# Designing a minibinder against UspA

The target is the universal stress protein UspA from Oxalobacteraceae.

Target sequence: MFKKILLATDGSELSDKAVQAALQFAKEHGSKIVGLSVATIYPYFPVYGMEATSGEFAQAISKEAEKYVHKIATHAASLGVDAEVHVVEGTSASDEIIKAADKYHCDAIFMASHGRKGLDKFLLGSEAQKVLVHSKLPVTIFK

Starting binder: MEYIYTEEEALEIAAEARRRGDMIIGFRLPDNRVLWVDDDGDTGAIFELTDDGRLKLLAEIPLPQ

Co-folded model of the target and the binder:
């Protein structure tokens, strides 16, 4: 059974359900959780004030991502699950997820995915498919 | 990155995940194959991962009990 799980969140309601299910899984199996939120940075991203061109923009994105991983830490503590949480900045969520799973020596990746059903989707075009294709680790998806 | 799980281990883990009923799980297997287990079936689907990144269905196999 999985010993150390990378749990990715983007702060969505779907990810919140996936976080709850993943933490319950970890409680039942004695798994450690590494919670990850990717603060996605686009090369060019116009925002309200012109002051959001460097440090303030990156800080705002990272602050939101910190909120997402704090949910993981809070829920893990309430369930007695061993968890550590991290925020990373990057332009590709799938790349950062794969890199973090290697960095923290995870043996599985848990994540949420949108609106795909059954085998007729074959994971084409999904973030989870990108992770599955480019990682050797098992990928668990919560609907 | 290297495999962590054999095909037999992947099938056992996938069967456990299926019994939970709330997990869809995919494993990379040897020879560019993928085991895919949906959350509502009694079988796993084996795909070939082609060089262009597509999944081609090869077989459906029963999950171990």
């Amino acid at each position: 059974m999985f010993k150390k799980i990378l749990l990715a969140t983007d702060g969505s309601e779907l990810s919140d359900k996936a976080v709850q299910a993943a933490l319950q899984f970890a409680k039942e199996h004695g798994s450690k959780i590494v919670g990850l939120s990717v603060a996605t940075i686009y090369p060019y991203f116009p925002v309200y004030g012109m002051e959001a061109t460097s440090g303030e923009f990156a800080q705002a994105i990272s602050k939101e991502a910190e909120k997402y991983v704090h949910k993981i830490a809070t829920h893990a503590a309430s369930l007695g699950v061993d968890a550590e949480v991290h925020v990373v900045e990057g332009t590709s969520a799938s790349d950062e997820i794969i890199k973090a799973a290697d960095k923290y020596h995870c043996d599985a990746i848990f994540m949420a995915s949108h609106g795909r059903k059954g085998l007729d989707k074959f994971l084409l075009g999904s973030e989870a498919q990108k992770v599955l294709v480019h990682s050797k680790l098992p990928v668990t998806i919560f609907k | 990155m290297e495999y962590i799980y054999t095909e037999e281990e992947a099938l056992e883990i996938a069967a456990e995940a299926r019994r939970r009923g709330d997990m869809i799980i995919g494993f990379r297997l040897p020879d560019n194959r993928v085991l895919w287990v949906d959350d509502d079936g009694d079988t796993g689907a084996i795909f070939e991962l082609t060089d262009d990144g597509r999944l081609k269905l090869l077989a459906e196999i029963p999950l171990p009990q």

Every structure and every change in binding described here is a computed prediction, untested by measurement.

## Helix 1 and strand 1

Problem: The binder's A17 makes no steady contact, while its M23 rests on target F25, F110, T140 and F142. What does A17Q/M23L do?

Solution: Predicted affinity falls, and the model cannot place the variant reliably. Branched leucine may fit worse than flexible methionine, but either mutation could be responsible.

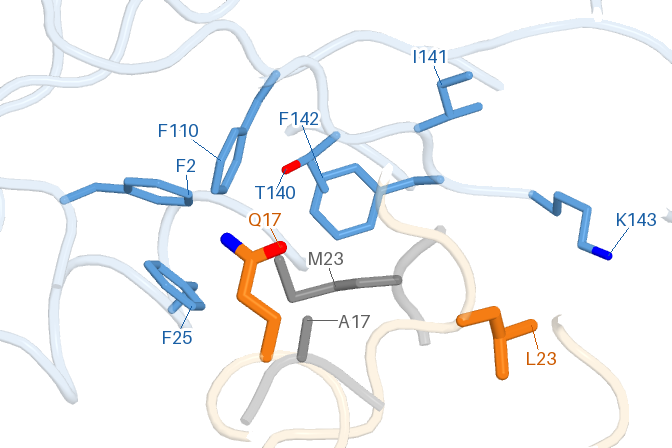
A17Q/M23L laid onto the parent's pose near target F25, F110 and F142, with old side chains gray, new ones orange and target residues blue. The close-ups each come from a single predicted structure, whose polar contacts are dashed; the text counts only contacts that most of the models share.

Problem: Binder Y3 touches target K136, A17 is free, and R20 lies on target F25 while pairing with E28. How does Y3F/A17Q/R20M compare?

Solution: Predicted affinity holds level, so the parent stays. F3 meets target D107 and L137, Q17 touches F2 and F25 and hydrogen-bonds to T140, and M20 keeps only F25. Gains may offset losses, including the salt bridge.

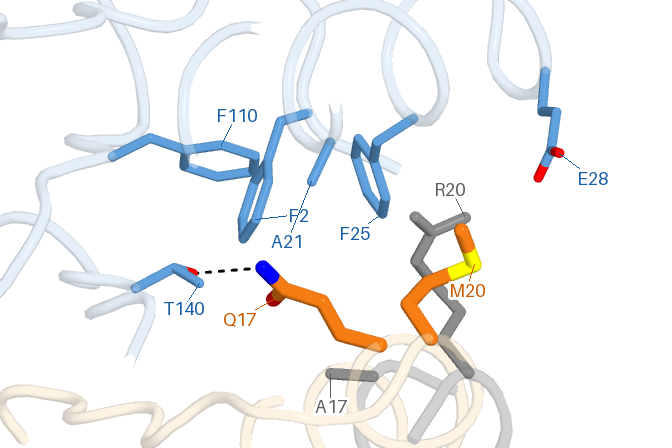
R20M and A17Q near target F2, F25, E28 and T140.

## The acidic turn and the strands

Problem: Binder D38 and D39 both form salt bridges with target K143. What follows from D38E/D39R?

Solution: The variant is expected to be a much weaker binder, with no dependable placement. Arginine puts positive charge beside a lysine, a likely cost, though the longer glutamate may contribute.

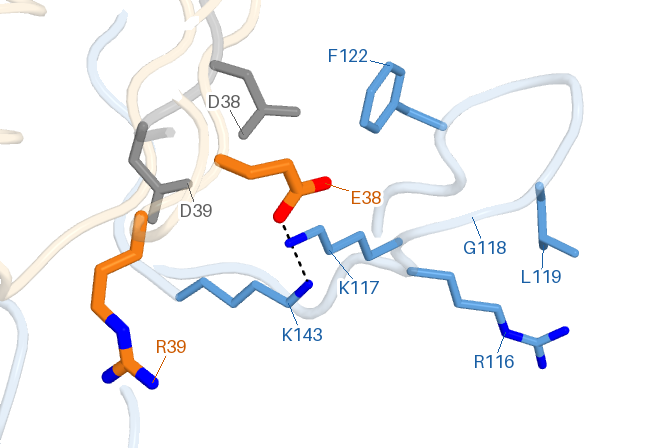
D38E/D39R near target R116, K117 and K143.

Problem: Binder Y5 touches target F2 and P138 and hydrogen-bonds to the D107 backbone. Binder R28 bonds to the target's V133 backbone and lies against like-charged K136. What about Y5F/R28F?

Solution: Predicted affinity decreases sharply, leaving the binding geometry uncertain. Neither phenylalanine side chain can hydrogen-bond, which may outweigh any relief from charge repulsion.

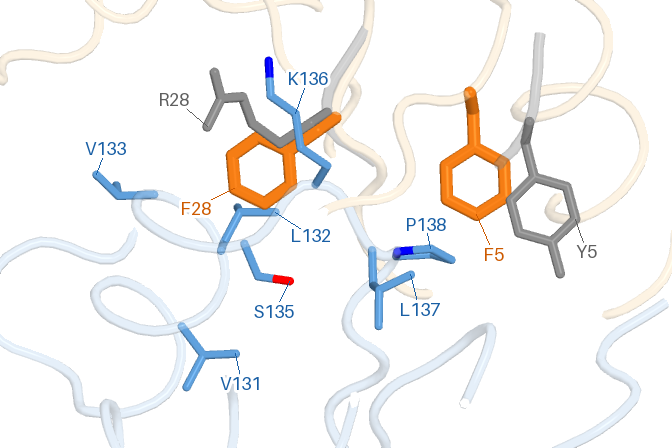
Y5F/R28F laid onto the parent's pose near target V133, K136 and P138.

Problem: Binder E2 and G53 only graze target K136 and Q129, respectively, while D38 pairs with K143. How does E2I/D38S/G53S fare?

Solution: It is inferior by the score and has no reliable pose. The lost acidic groups may matter, but the three effects cannot be separated.

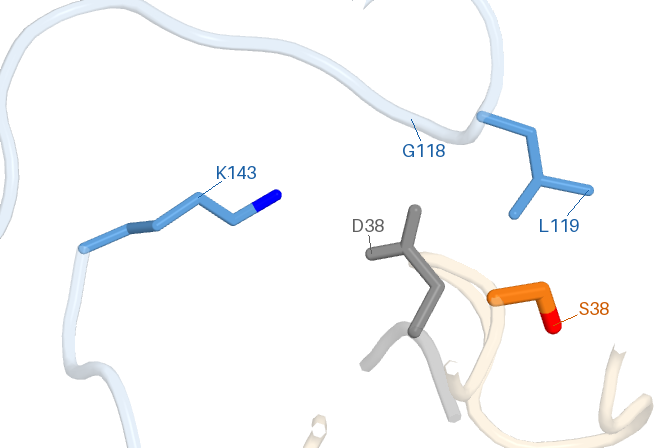
D38S laid onto the parent's pose near target L119 and K143.

Problem: Binder E2 brushes target K136; I24 pairs its backbone with target I141 and touches K143. What does E2D/I24E change?

Solution: Predicted affinity is essentially unchanged, and the parent remains. D2 makes no steady contact, while E24 keeps the backbone pairing and adds a salt bridge to target K143. An extra ion pair need not pay, perhaps because water competes for both charges.

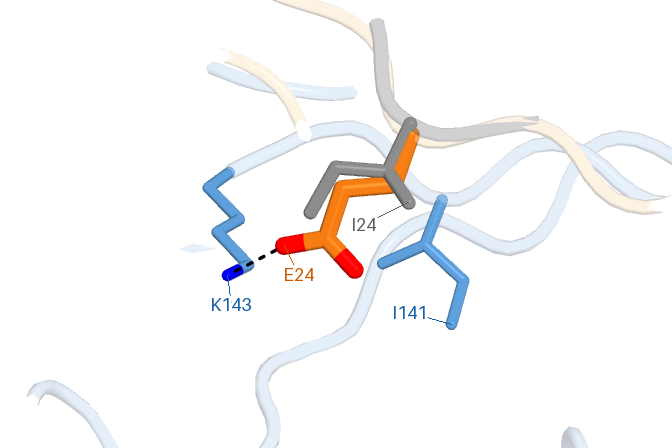
I24E beside target I141 and K143.

Problem: Binder D39 pairs with target K143. What happens with D39V alone?

Solution: By the model, the variant is far less likely to bind, and its position is unresolved. Valine cannot form the salt bridge. Together with the round containing D39R, this suggests that the position needs its acid.

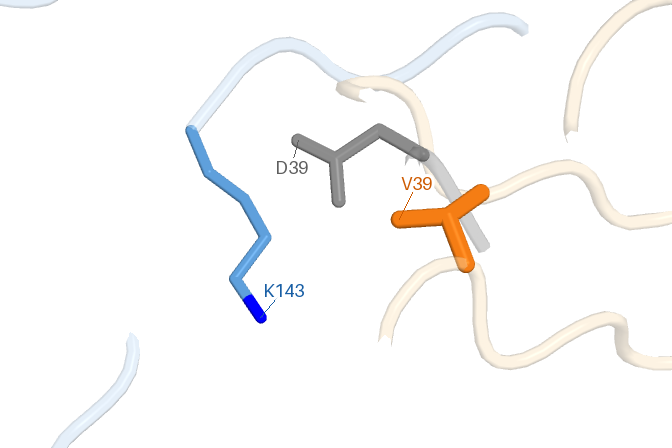
D39V beside target K143.

Problem: Binder W36 lies against target L119, L123 and I141. What is the effect of W36N?

Solution: Predicted affinity falls, and no trustworthy pose emerges. In this parent, small, polar asparagine probably cannot replace the ring's hydrophobic contacts.

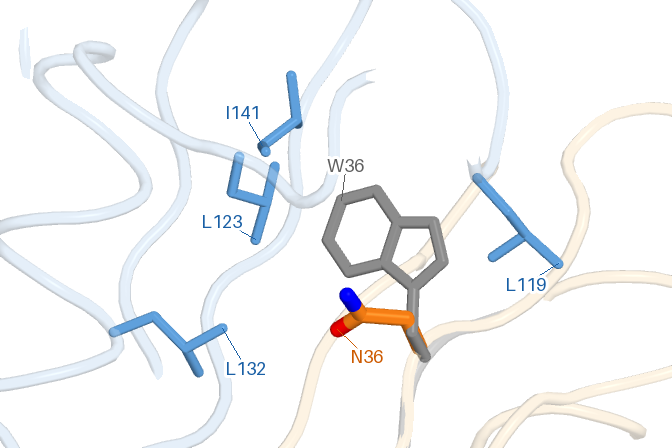
W36N laid onto the parent's pose near target L119, L123 and I141.

## Strand 1 and the N-terminal loop

Problem: Binder Y3 touches target K136, R20 contacts F25 and E28, and R28 bonds to the V133 backbone beside K136. What does Y3F/R20M/R28H bring?

Solution: Predicted affinity rises greatly, and this becomes the parent. F3 meets target D107 and L137, and M20 settles among A21, F25, F110 and F142. H28 bonds to the target's L132 backbone and touches L132, V133 and K136. Mostly neutral histidine plausibly eases repulsion while retaining a hydrogen bond. However, the earlier Y3F/R20M variant also carried A17Q, so R28H cannot take sole credit.

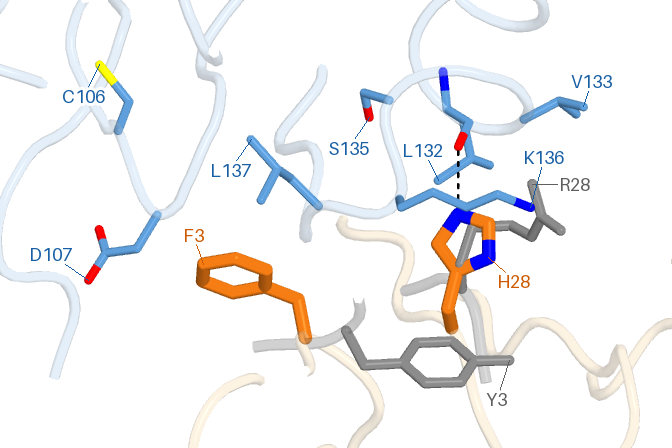
R28H and Y3F near target D107, L132, K136 and L137.

Problem: Binder I24 touches target F122 and I141, and H28 bonds to the target's L132 backbone. Where does I24A/H28P lead?

Solution: A weaker binder is expected. A24 keeps only its backbone pairing, while P28 touches target K136 and L137 without the hydrogen bond. Both reduced packing and proline's lack of a donor could hurt.

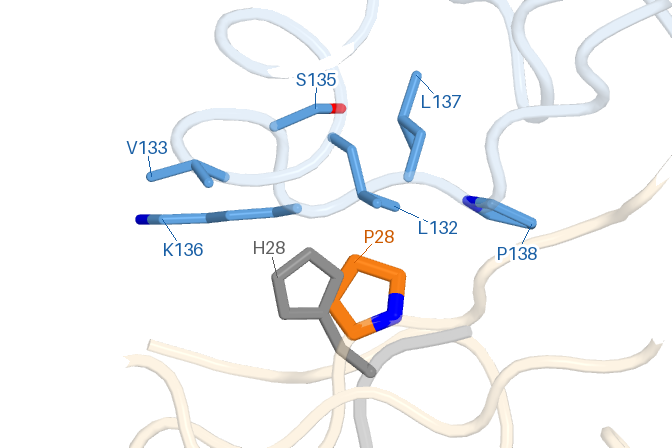
H28P near target L132, K136 and L137.

Problem: Binder F27 covers target P138, and H28 contacts L132, V133 and K136. How does F27Q/H28Q compare?

Solution: It is far inferior by the score, with no convincing placement. Glutamine can hydrogen-bond, but removing both rings probably sacrifices close packing.

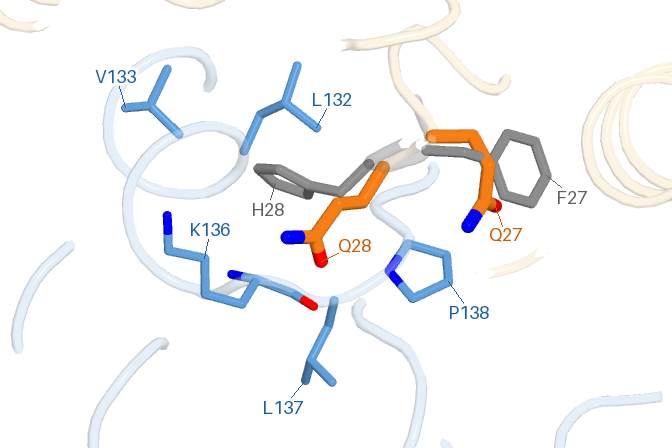
F27Q/H28Q laid onto the parent's pose near target L132, K136 and P138.

Problem: The binder's M1 has no steady target contact in this parent. Does M1Q matter?

Solution: Predicted affinity increases, and the mutation is carried forward. Q1 makes no steady contact either, so the contacts do not explain the gain.

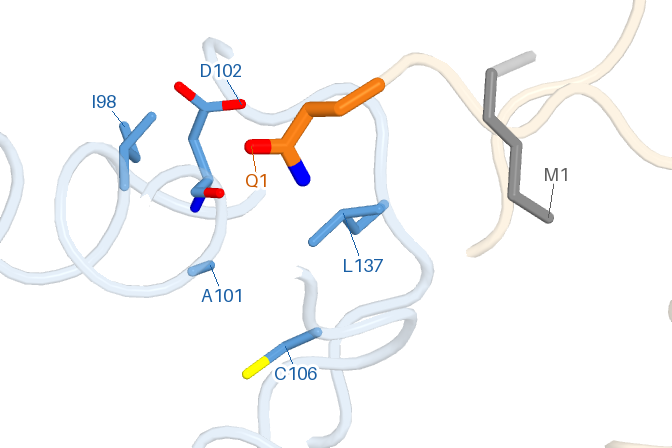
M1Q, with the old binder laid onto the new pose, near target D102, C106 and L137.

Problem: Binder E2 also lacks a steady partner. What does E2Q do?

Solution: The score rates the two about equal, and the parent is retained. Q2 touches target K136, apparently to little effect.

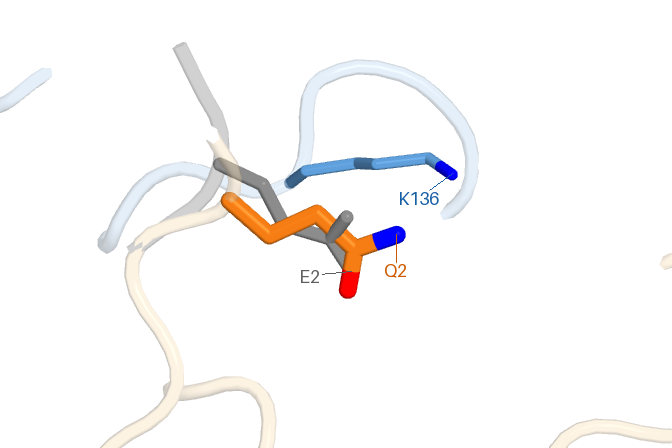
E2Q beside target K136.

## Helix 1 and the sheet

Problem: Binder A17 just reaches target F25. What does A17Q do on its own?

Solution: Predicted affinity falls steeply. Q17 touches target F2 and F25 and hydrogen-bonds to T140, but binder M20 loses target F110, and binder I25 loses F2 and T140. The larger side chain seems to displace its neighbours from useful contacts.

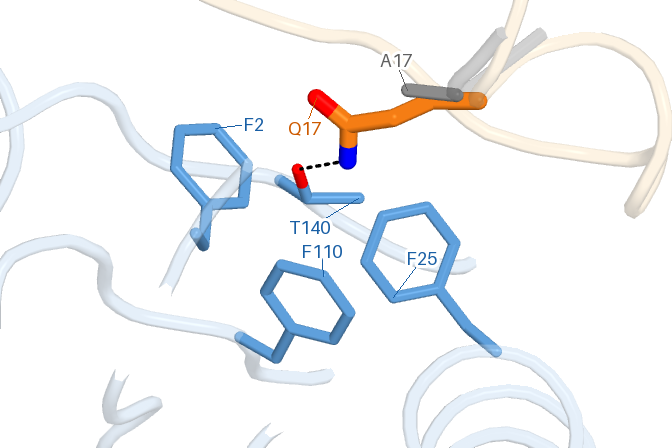
A17Q among target F2, F25, F110 and T140.

Problem: Binder D22 makes a backbone hydrogen bond with target K143, and W36 now touches L132. What comes of D22P/W36N?

Solution: A much stronger binder is expected, and it becomes the parent. P22 keeps the backbone bond and rests against target K143, while N36 bonds to the K121 backbone and touches K121 and L124. Binder I24 also gains target L119. Proline may stiffen its loop, and the tryptophan, having lost its original partners, may have become dispensable. W36N alone lowered predicted affinity in the starting design, so its effect appears to depend on context.

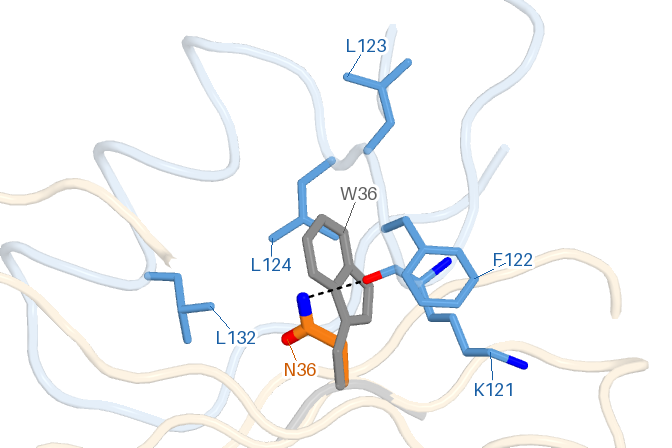
W36N near target K121, L124 and L132.

Problem: Binder I13 touches target M1 and F2, I25 touches F2 and T140, and A45 touches K121 and F122. How does I13K/I25N/A45G fare?

Solution: Predicted affinity decreases greatly. K13 keeps both partners, N25 bonds to target T140 but loses F2, and G45 merely skims F122. Binder M20 also loses target F110 and F142. One new hydrogen bond probably cannot repay so much lost packing.

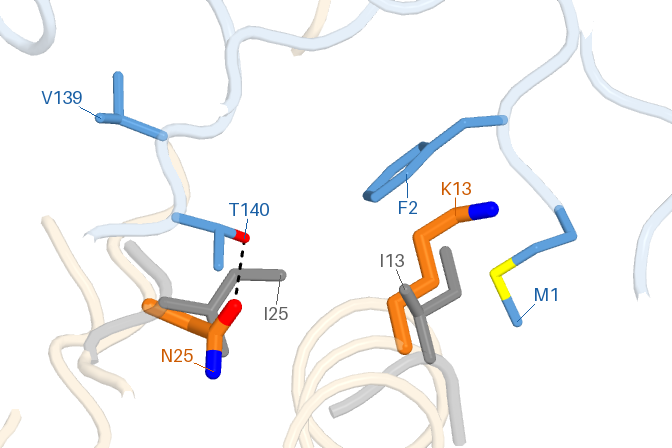
I25N and I13K near target M1, F2 and T140.

Problem: Binder M23 lies on target T140 and F142, and F27 on P138. What about M23H/F27R?

Solution: The model finds binding much less likely and settles on no clear pose. Polar and charged side chains presumably suit these largely nonpolar spots poorly, though neither mutation is tested alone.

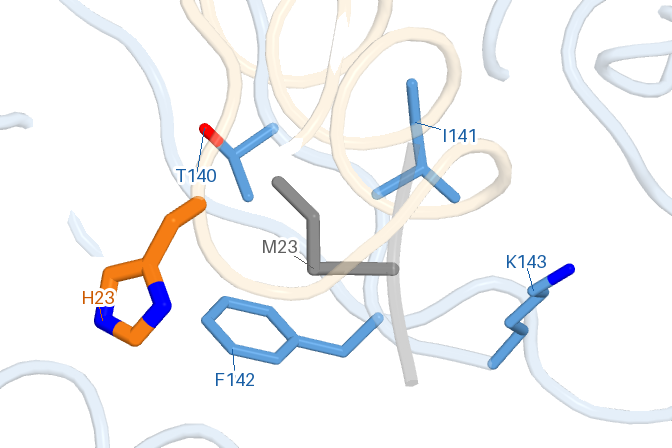
M23H laid onto the parent's pose near target T140 and F142.

Problem: Binder F3 touches target D107 and L137 and makes a backbone bond with K136; V37 grazes K121. What does F3Y/V37E do?

Solution: Predicted affinity falls sharply, and the placement is unreliable. The added hydroxyl may fit poorly, or glutamate may disturb strand 2. The starting design had a defined pose with Y3, so tyrosine alone is an uncertain explanation.

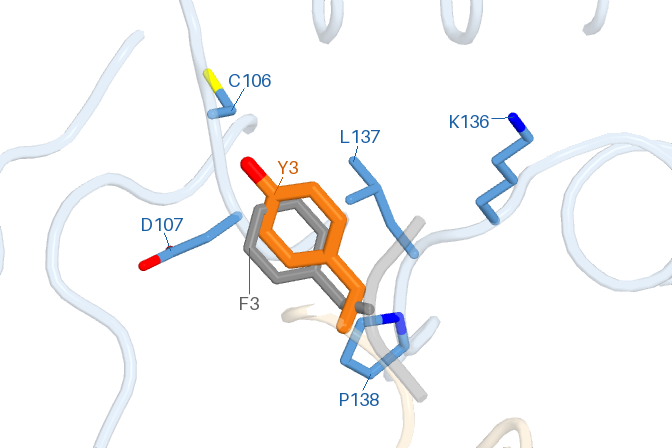
F3Y near target D107, K136 and L137.

Problem: Binder M20 nestles among target A21, F25, F110 and F142. What follows from M20E?

Solution: The variant is expected to be a far weaker binder. E20 touches only target Q24 and F25 and lies near like-charged E28. Lost hydrophobic packing and charge repulsion are the likely causes.

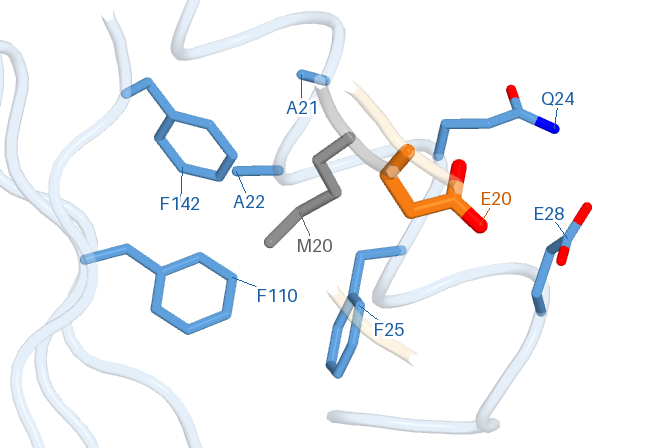
M20E near target F25, E28, F110 and F142.

## What the target wants

The best design carries M1Q/Y3F/D22P/R20M/R28H/W36N. Its predicted affinity is far above that of the starting design, and its interface is modelled with confidence.

Final binder: QEFIYTEEEALEIAAEARRMGPMIIGFHLPDNRVLNVDDDGDTGAIFELTDDGRLKLLAEIPLPQ

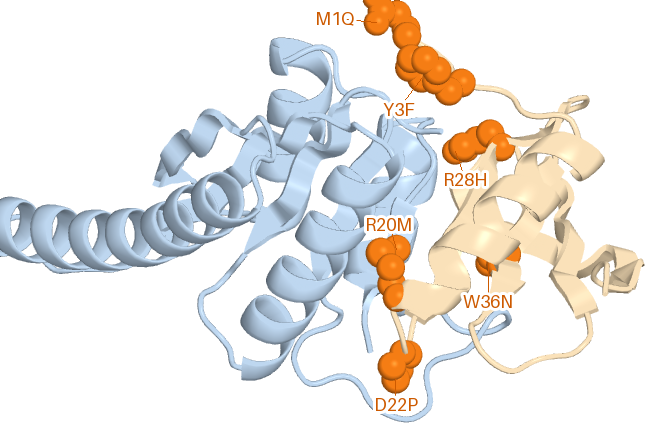
The final complex, with the target pale blue, the binder pale orange and side chains that differ from the start as orange spheres.

The predictions favor a binder strand that pairs with the target's edge, through backbone bonds from P22, I24 and G26 to target K143, I141 and V139. Around it they favor nonpolar side chains: binder M20 and M23 on the patch containing target F142, I13 and I25 on F2, F27 on P138, and F3 on L137. Position 17 does best small, leaving its neighbours room.

Polar groups are favored at particular sites: an acid at binder position 39 for target K143, histidine at 28 for the L132 backbone, and asparagine at 36 for the K121 backbone. That asparagine is favored only in the later design, alongside P22. The evidence is most direct for positions 17, 20 and 39, each changed alone.

The predictions argue against an acid at 20, glutamine at 17, removing the charge at 39, and trading hydrophobic packing for an isolated hydrogen bond.